User: The target is a WGR domain-containing protein from Anaerostipes hadrus, possibly just one domain of it, and the binder is an antibody Fv.

Target: MLIMLKEEDRVINTQCISEIFIRYDNKKCEYDLICTLNQAVSGCNQKVLGRFESQEDAAAILENIVNQYGRGQRIYKMGKK

Starting Fv: VH: QVQLVQSGAEVKKPGSSVKVSCKASGGTSKSNVISWVRQAPGQGLEWMGWIAKSDGYDNYAQKFQGRVIITADESSNTAYMELNSLKSEDTAVYYCAKFITKPEKKKGKEKEKLEIIWGQGTMVTVSS VL: DIVLTQTPLSLPVSLGDQASISCRSSQSVVSFNVIIYRHWYLQKPGQSPKLLIYKNSNLASGVPDRFSGSGSGTDFTLKISRVEAEDLGVYFCSQSLLLFSKTFGAGTKLELK

Modelled complex:
């Protein structure tokens, strides 16, 4: 499945992802949905898939990603508006 | 803290539609996720779907796919559940629910407590 | 489709009894790295459901410690060490991936003999 990022003109292939998790950013006071790439790019192996005001919002999106992957969806678009 | 207030009871004819509102007020939760569950008289709970803010993917139970539309209006903090092509089997109490996680202090580890705030329920009666 | 089977459907008790309610999932989870949580709710007549236990064994706020949740794999149990009058009602188990319950058991009515 390809994940289209809202904040970047970038697409991530889930076959290159080892995990997706939620992390609180104390500096920005936000919950980040983060993926870990199987291989580091420019010394960084993590990408932010989305930023949320609450953990519940991030959790709902993570569940939607898992559900669409399980349904065989080919493209998941982060945050349409 | 947070309260969910639903629209009033409705009586509908088969083949019509119903739109139930759920307004969130109070509290400090910034979550925009509202889940919808119904309960037919004398029966158990049945999950219908939820809305997650603006990502463009609705998550509906397969049973309701094609008949249910769940939306949200951020400016009014109100979620809506619309059920189309009503049948007598759709007679139920319809609940909205909001899931709130709170950090649990102490012991040097961030643990999260789950809270669920339920609306008062909206009775929808479908009769010919 | 995942089905949650609760047993018993009706549980007559005397006050002070120990009560035990089982919830069994029809599907053995084969998905790698998928965490499946069980939750328990109590609904009293004319009221909205209330969360008792979340993520298998954690007590919700304000829930007394006479309630406990346990289990693994497909089999989960709610126990009440000493039933009180306020514990009467219908108990539902549910399951979720993270937070949001999507499947519910048919319910177990805890009632006086």
């Amino acid at each position: 499945m390809l994940i289209m990022l809202k904040e970047e003109d970038r697409v991530i292939n889930t076959q290159c992802i080892s995990e997706i998790f939620i992390r609180y950013d104390n500096k920005k006071c936000e919950y980040d949905l983060i993926c870990t790439l199987n291989q580091a790019v420019s010394g960084c192996n993590q990408k932010v898939l989305g930023r949320f005001e609450s953990q519940e919002d991030a959790a709902a999106i993570l569940e939607n990603i898992v559900n669409q992957y399980g349904r065989g969806q080919r493209i998941y678009k982060m945050g349409k508006k | 803290q947070v309260q969910l207030v639903q629209s009033g009871a409705e009586v509908k004819k088969p083949g019509s539609s119903v739109k139930v509102s759920c307004k969130a007020s109070g509290g400090t939760s910034k979550s925009n996720v509202i889940s919808w569950v119904r309960q037919a008289p004398g029966q158990g709970l049945e999950w219908m779907g939820w809305i997650a803010k603006s990502d463009g993917y609705d998550n509906y139970a397969q049973k309701f796919q094609g008949r249910v539309i769940i939306t949200a209006d951020e400016s009014s903090n109100t979620a809506y559940m619309e059920l189309n092509s009503l049948k007598s089997e759709d007679t139920a109490v319809y609940y909205c629910a909001k899931f709130i996680t709170k950090p649990e202090k102490k012991k040097g580890k961030e643990k999260e407590k789950l809270e669920i705030i339920w609306g008062q329920g909206t009775m929808v009666t479908v009769s010919s | 489709d995942i089905v949650l089977t609760q047993t018993p459907l009706s549980l007559p008790v005397s006050l002070g009894d120990q009560a035990s309610i089982s919830c069994r999932s029809s599907q053995s989870v084969v998905s790698f790295n998928v965490i499946i949580y069980r939750h328990w709710y109590l609904q009293k007549p004319g009221q909205s459901p209330k969360l008792l236990i979340y993520k298998n064994s954690n007590l919700a706020s304000g829930v007394p410690d006479r309630f406990s949740g346990s289990g693994s794999g497909t089999d989960f149990t709610l126990k009440i060490s000493r039933v009180e009058a306020e514990d009467l009602g219908v108990y539902f188990c549910s399951q979720s991936l993270l937070l949001f319950s999507k499947t519910f058991g048919a319910g177990t009515k805890l009632e006086l003999k």

Where do they meet?

Expert: The site centers on a target helix bearing the acidic Glu56, Asp57 and Glu63, along with the C-terminal stretch from Tyr76 onward. All structures and outcomes here are computed predictions, untested by experiment. H: and L: mark the binder's heavy and light chains, target residues have no prefix, and numbering is sequential along each chain.

User: What does the first step, H:p.Val33Lys with H:p.Ile100Met, do?

Expert: It is disfavored by the calculation. H:Val33 in CDR-H1 rests against Asp57 and Ala60, while H:Ile100 in CDR-H3 only grazes Glu56. Lysine may fit that spot poorly, but the variant has no reliable pose to confirm this.

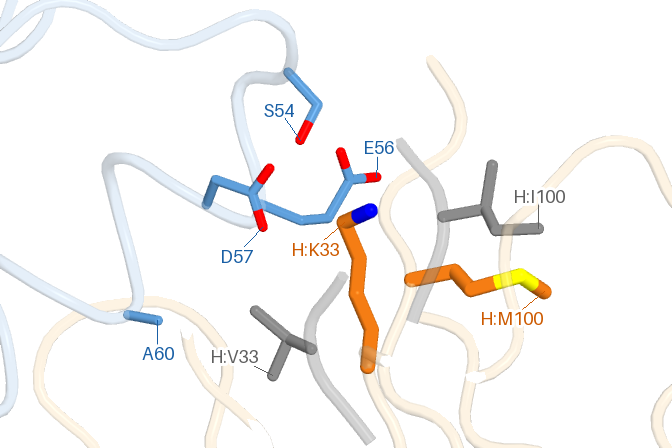
H:p.Val33Lys and H:p.Ile100Met near Glu56, Asp57 and Ala60, with old side chains gray, new ones orange and target residues blue. These views use one predicted model apiece and draw its polar contacts as dashes; only those that persist from model to model count as bonds in the text.

User: And H:p.Lys30Arg with L:p.Phe100Trp?

Expert: The pair scores below the start. H:Lys30 lies against Glu53, and L:Phe100 in CDR-L3 covers Ala59, Ala60 and Glu63. A larger ring might crowd the helix, though the new geometry is uncertain.

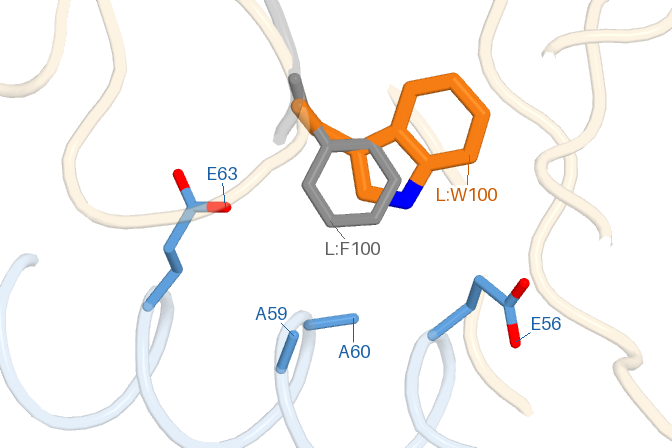
L:p.Phe100Trp beside Glu56, Ala59, Ala60 and Glu63.

User: How about H:p.Ser54Gln with L:p.Leu97Lys?

Expert: This is a predicted loss. H:Ser54 in CDR-H2 makes a backbone hydrogen bond to Lys80, and L:Leu97 in CDR-L3 touches Glu63 and Val66. A charge may suit nonpolar Val66 poorly, but without a dependable pose that is conjecture.

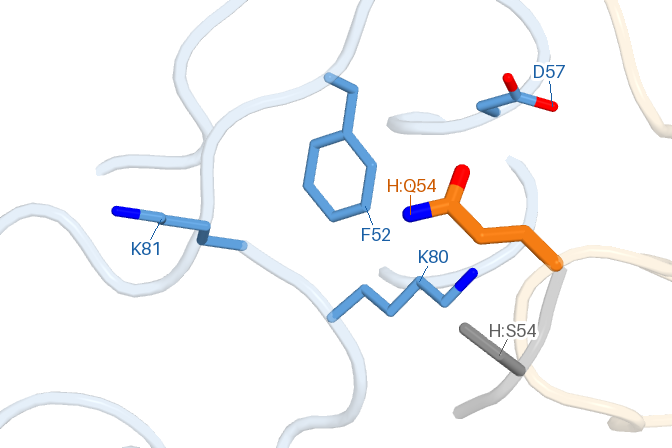
H:p.Ser54Gln with Phe52, Asp57, Lys80 and Lys81.

User: What happens with H:p.Val33Ile and H:p.Thr101Ile?

Expert: They are predicted to be tolerated, with no gain, so the start remains the parent sequence. H:Ile33 keeps valine's contacts. In CDR-H3, H:Ile101 loses threonine's side-chain hydrogen bond to Glu56 but keeps the backbone one and reaches Gln55, perhaps an even trade.

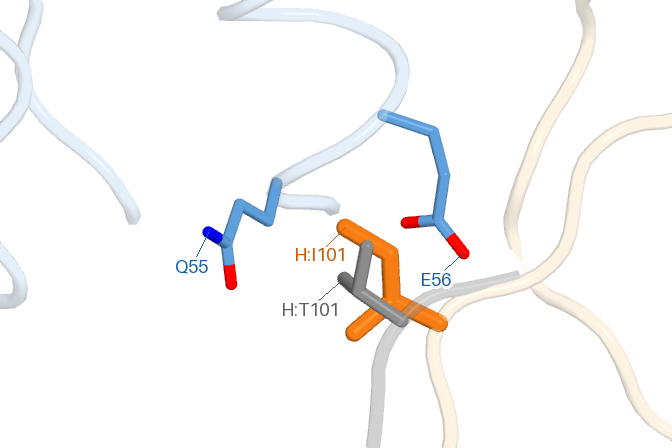
H:p.Thr101Ile next to Gln55 and Glu56.

User: And H:p.Ser31Gly with H:p.Gly56Asp?

Expert: The variant scores level with the parent sequence and is not kept. H:Ser31 leans on Glu56, which glycine merely brushes, and neighboring H:Asn32 loses a hydrogen bond to Asp57. H:Asp56 may compensate by settling against Lys80 and Lys81, where glycine makes little contact.

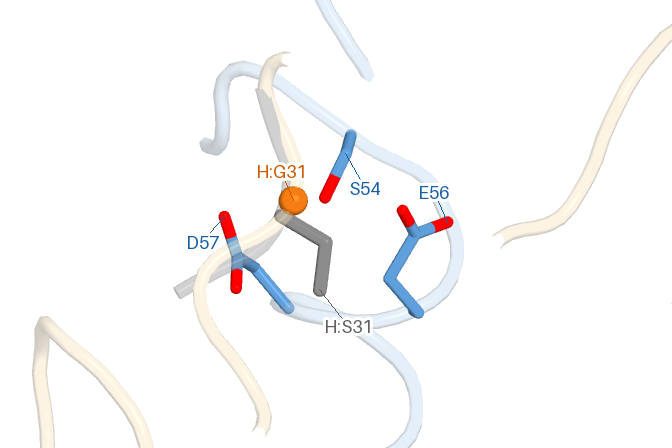
H:p.Ser31Gly near Ser54, Glu56 and Asp57.

User: What comes of H:p.Asp55Trp with L:p.Val30Leu?

Expert: It is a better predicted binder and becomes the parent sequence. In CDR-H2, H:Asp55 touches Ile61 and hydrogen-bonds to Asn64 and Tyr76. Tryptophan gives up those bonds to spread across Phe52, Ile61, Gly79 and Lys80. Burying that surface probably explains the gain, since neither L:Val30 nor L:Leu30 in CDR-L1 has a lasting contact, though the swaps are not tested separately.

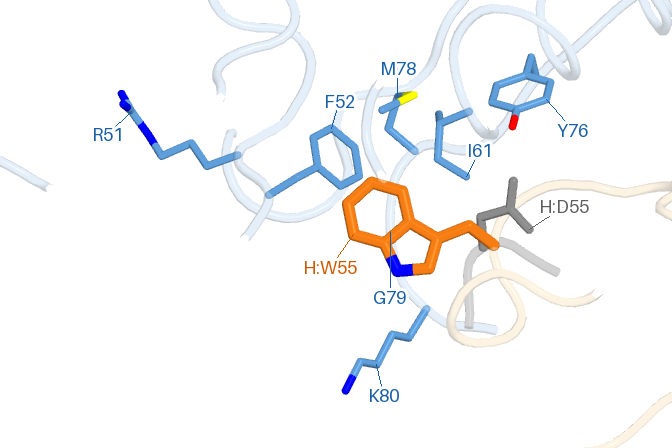
H:p.Asp55Trp among Phe52, Ile61, Tyr76, Gly79 and Lys80.

User: What about L:p.Leu97Tyr with L:p.Leu98Phe?

Expert: The calculation is indifferent, and the parent sequence stands. L:Tyr97 leaves Glu63 and Val66, while L:Phe98 exchanges Ala59 for Val66. The loop's backbone hydrogen bonds to Glu63 disappear, possibly offset by a salt bridge from L:Lys102 to that glutamate.

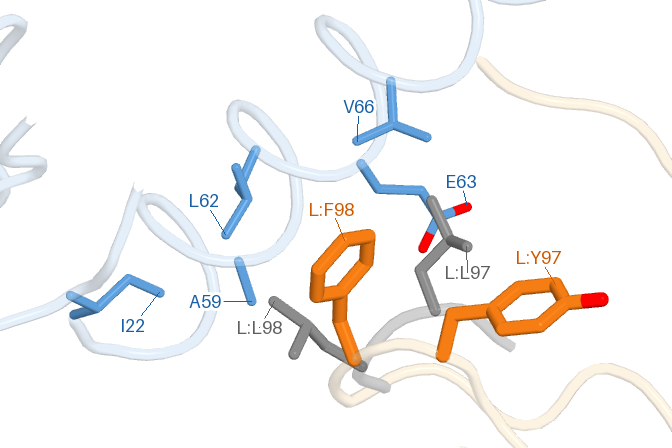
L:p.Leu97Tyr and L:p.Leu98Phe by Ala59, Leu62, Glu63 and Val66.

User: Suppose L:p.Leu97Tyr comes with H:p.Val33His instead?

Expert: That is a large predicted loss, with no trustworthy pose to set against the old contacts. Since the tyrosine is tolerated in the previous pairing, suspicion falls on histidine, whose ring may not fit valine's place against Asp57 and Ala60.

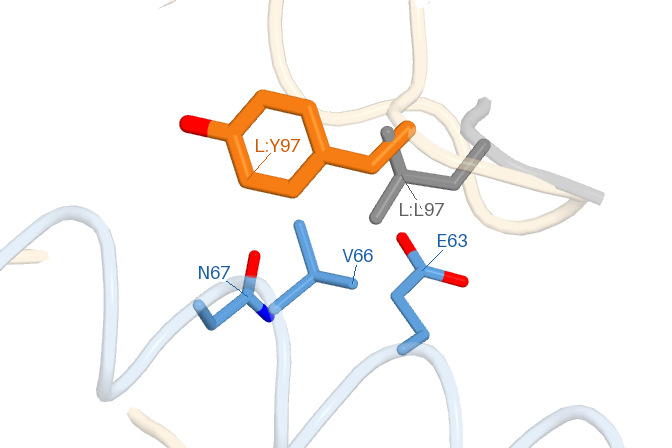
L:p.Leu97Tyr near Glu63, Val66 and Asn67.

User: How do H:p.Ala52Tyr and H:p.Leu114Met fare?

Expert: They are strongly favored by the calculation, and both carry forward. H:Ala52 in CDR-H2 scarcely reaches Ile61, whereas tyrosine lies against Phe52, Asp57 and Ile61 and hydrogen-bonds to Asp57. Nearby, H:Trp55 and H:Tyr57 add hydrogen bonds to the target's C-terminal backbone. Neither H:Leu114 nor H:Met114 in CDR-H3 engages the target consistently here, so the ring filling a gap is the likelier cause.

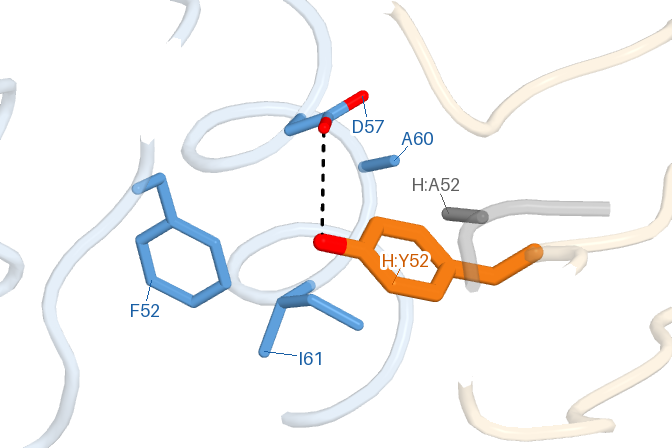
H:p.Ala52Tyr with Phe52, Asp57, Ala60 and Ile61.

User: And H:p.Ile100Val with L:p.Phe32Leu?

Expert: This step is predicted to be neutral and is not adopted. H:Val100 skims Glu56 just as isoleucine does, and neither L:Phe32 nor L:Leu32 in CDR-L1 holds a stable contact.

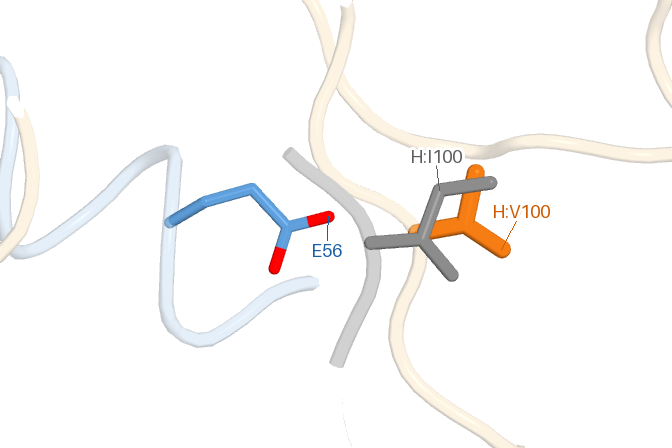
H:p.Ile100Val beside Glu56.

User: What follows from H:p.Val33Tyr with L:p.Leu99Asn?

Expert: The result is a far poorer predicted binder. Tyrosine presses on Glu56 and Ala60, which H:Val33 now touches only lightly. L:Asn99 keeps Ala59 but loses leucine's contact with Glu56 and its backbone hydrogen bond to Glu63, and L:Leu98 loses its own bond to Glu63. Either swap could be unsettling CDR-L3.

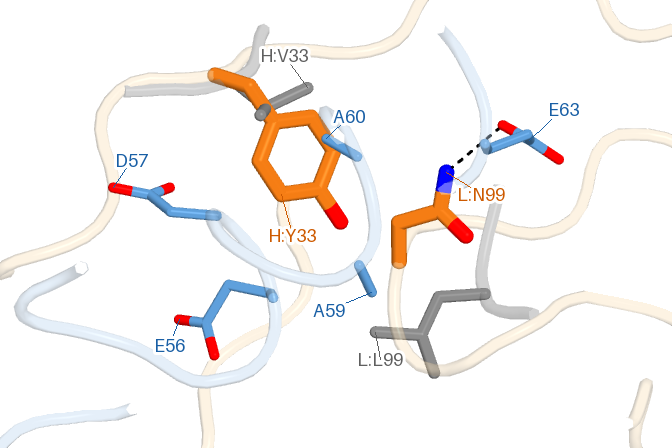
L:p.Leu99Asn and H:p.Val33Tyr along Glu56, Ala59, Ala60 and Glu63.

User: What about H:p.Ser54Thr, H:p.Ile116Gln and L:p.Phe32Leu together?

Expert: The variant scores above the parent sequence and replaces it. L:Leu32 now meets Val66 and Tyr69, a suitable surface for leucine. H:Thr54 grazes Lys80 as serine does, and H:Gln116 in CDR-H3, like isoleucine, has no persistent contact. Elsewhere, H:Asn32 gains a hydrogen bond to Glu53, while H:Tyr52 loses its bond to Asp57. The same leucine swap brings no gain in its earlier pairing, so the contacts do not settle the cause.

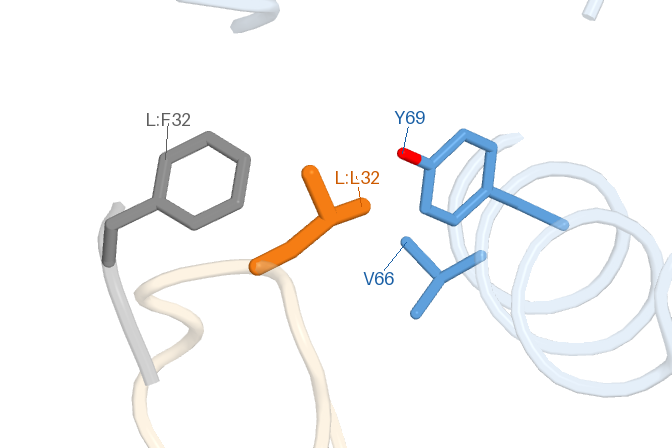
L:p.Phe32Leu by Val66 and Tyr69, with the old binder laid onto the new pose.

User: And H:p.Val33Leu with L:p.Leu98His?

Expert: They are predicted to be very damaging. H:Leu33 touches Ala60 as valine does, but adjacent H:Asn32 loses its bond to Glu53 and its packing against Asp57. L:His98 keeps Ala59 and Leu62 yet lets go of Glu63, backbone bond included. Both loops seem disturbed, so neither swap can take the blame alone.

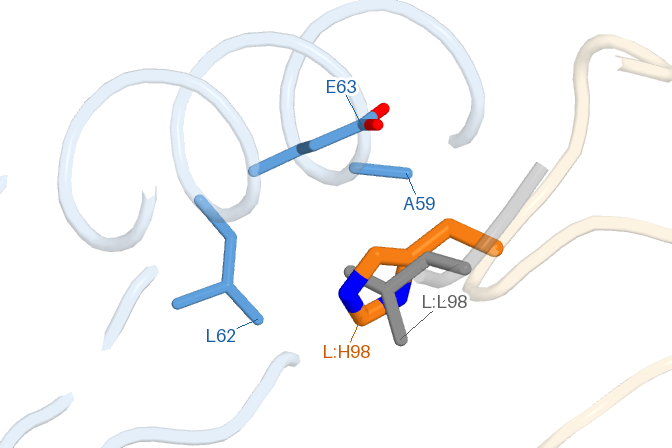
L:p.Leu98His near Ala59, Leu62 and Glu63.

User: How does H:p.Thr54Ser with L:p.Leu98Val do?

Expert: It scores below the parent sequence. Serine brushes Lys80 like threonine, and L:Val98 retains leucine's partners. H:Asn32 loses its bond to Glu53, but the contacts otherwise explain little.

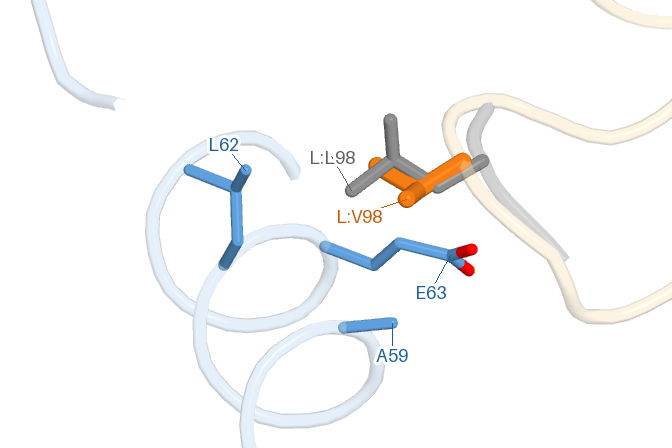
L:p.Leu98Val beside Ala59, Leu62 and Glu63.

User: And H:p.Trp55Glu with L:p.Phe100Asn?

Expert: The calculation strongly disfavors them. H:Glu55 forms a salt bridge with Lys6 but abandons tryptophan's contacts with Phe52, Ile61, Met78, Lys80 and Lys81. L:Asn100 hydrogen-bonds to Glu63 while uncovering Glu56, Ala59 and Ala60. The new polar bonds apparently cannot replace the surface those rings bury.

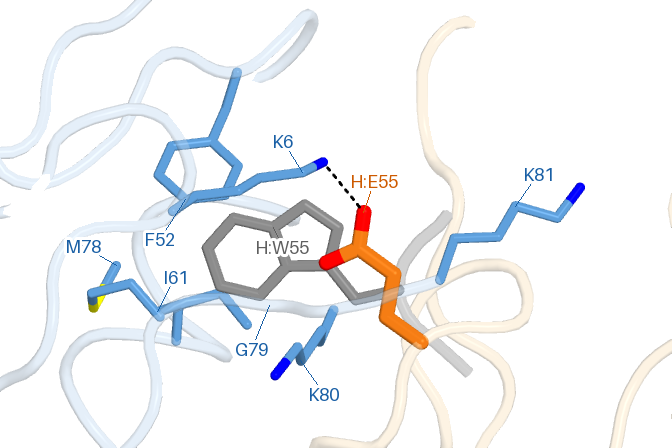
H:p.Trp55Glu among Lys6, Phe52, Ile61, Met78 and Gly79.

User: Which design comes out best overall?

Expert: The one carrying H:p.Ala52Tyr, H:p.Ser54Thr, H:p.Asp55Trp, H:p.Leu114Met, H:p.Ile116Gln, L:p.Val30Leu and L:p.Phe32Leu. It is a far better predicted binder than the start, with a confidently modelled interface.

Final Fv: VH: QVQLVQSGAEVKKPGSSVKVSCKASGGTSKSNVISWVRQAPGQGLEWMGWIYKTWGYDNYAQKFQGRVIITADESSNTAYMELNSLKSEDTAVYYCAKFITKPEKKKGKEKEKMEQIWGQGTMVTVSS VL: DIVLTQTPLSLPVSLGDQASISCRSSQSVLSLNVIIYRHWYLQKPGQSPKLLIYKNSNLASGVPDRFSGSGSGTDFTLKISRVEAEDLGVYFCSQSLLLFSKTFGAGTKLELK

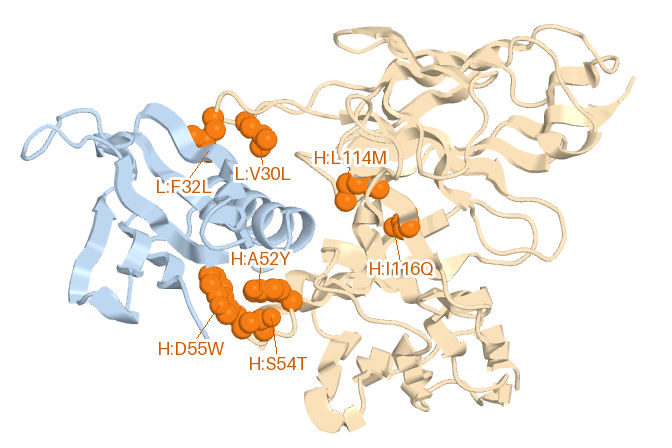
The whole final complex, with the target pale blue, the binder pale orange and side chains that differ from the start as orange spheres.

User: So what does this target want from a binder?

Expert: The predictions favor large aromatics in CDR-H2: H:Tyr52 and H:Trp55 over Phe52 and Ile61, with H:Trp55 and H:Tyr57 bonding to the C-terminal backbone. Along the helix they favor nonpolar side chains from L:Leu97 to L:Phe100, whose loop offers backbone hydrogen bonds to Glu63, with L:Leu32 alongside at Val66 and Tyr69. Small polar H:Asn32 and H:Thr101 supply hydrogen bonds to Glu53, Asp57 and Glu56.

H:Val33 appears best kept compact and beta-branched: isoleucine is tolerated, while variants with lysine, histidine, tyrosine or leucine all lose. The predictions also argue against polar or charged replacements for H:Trp55 or the nonpolar CDR-L3 residues, despite the site's many charges. Because every step combines swaps, these preferences for single positions remain inferences.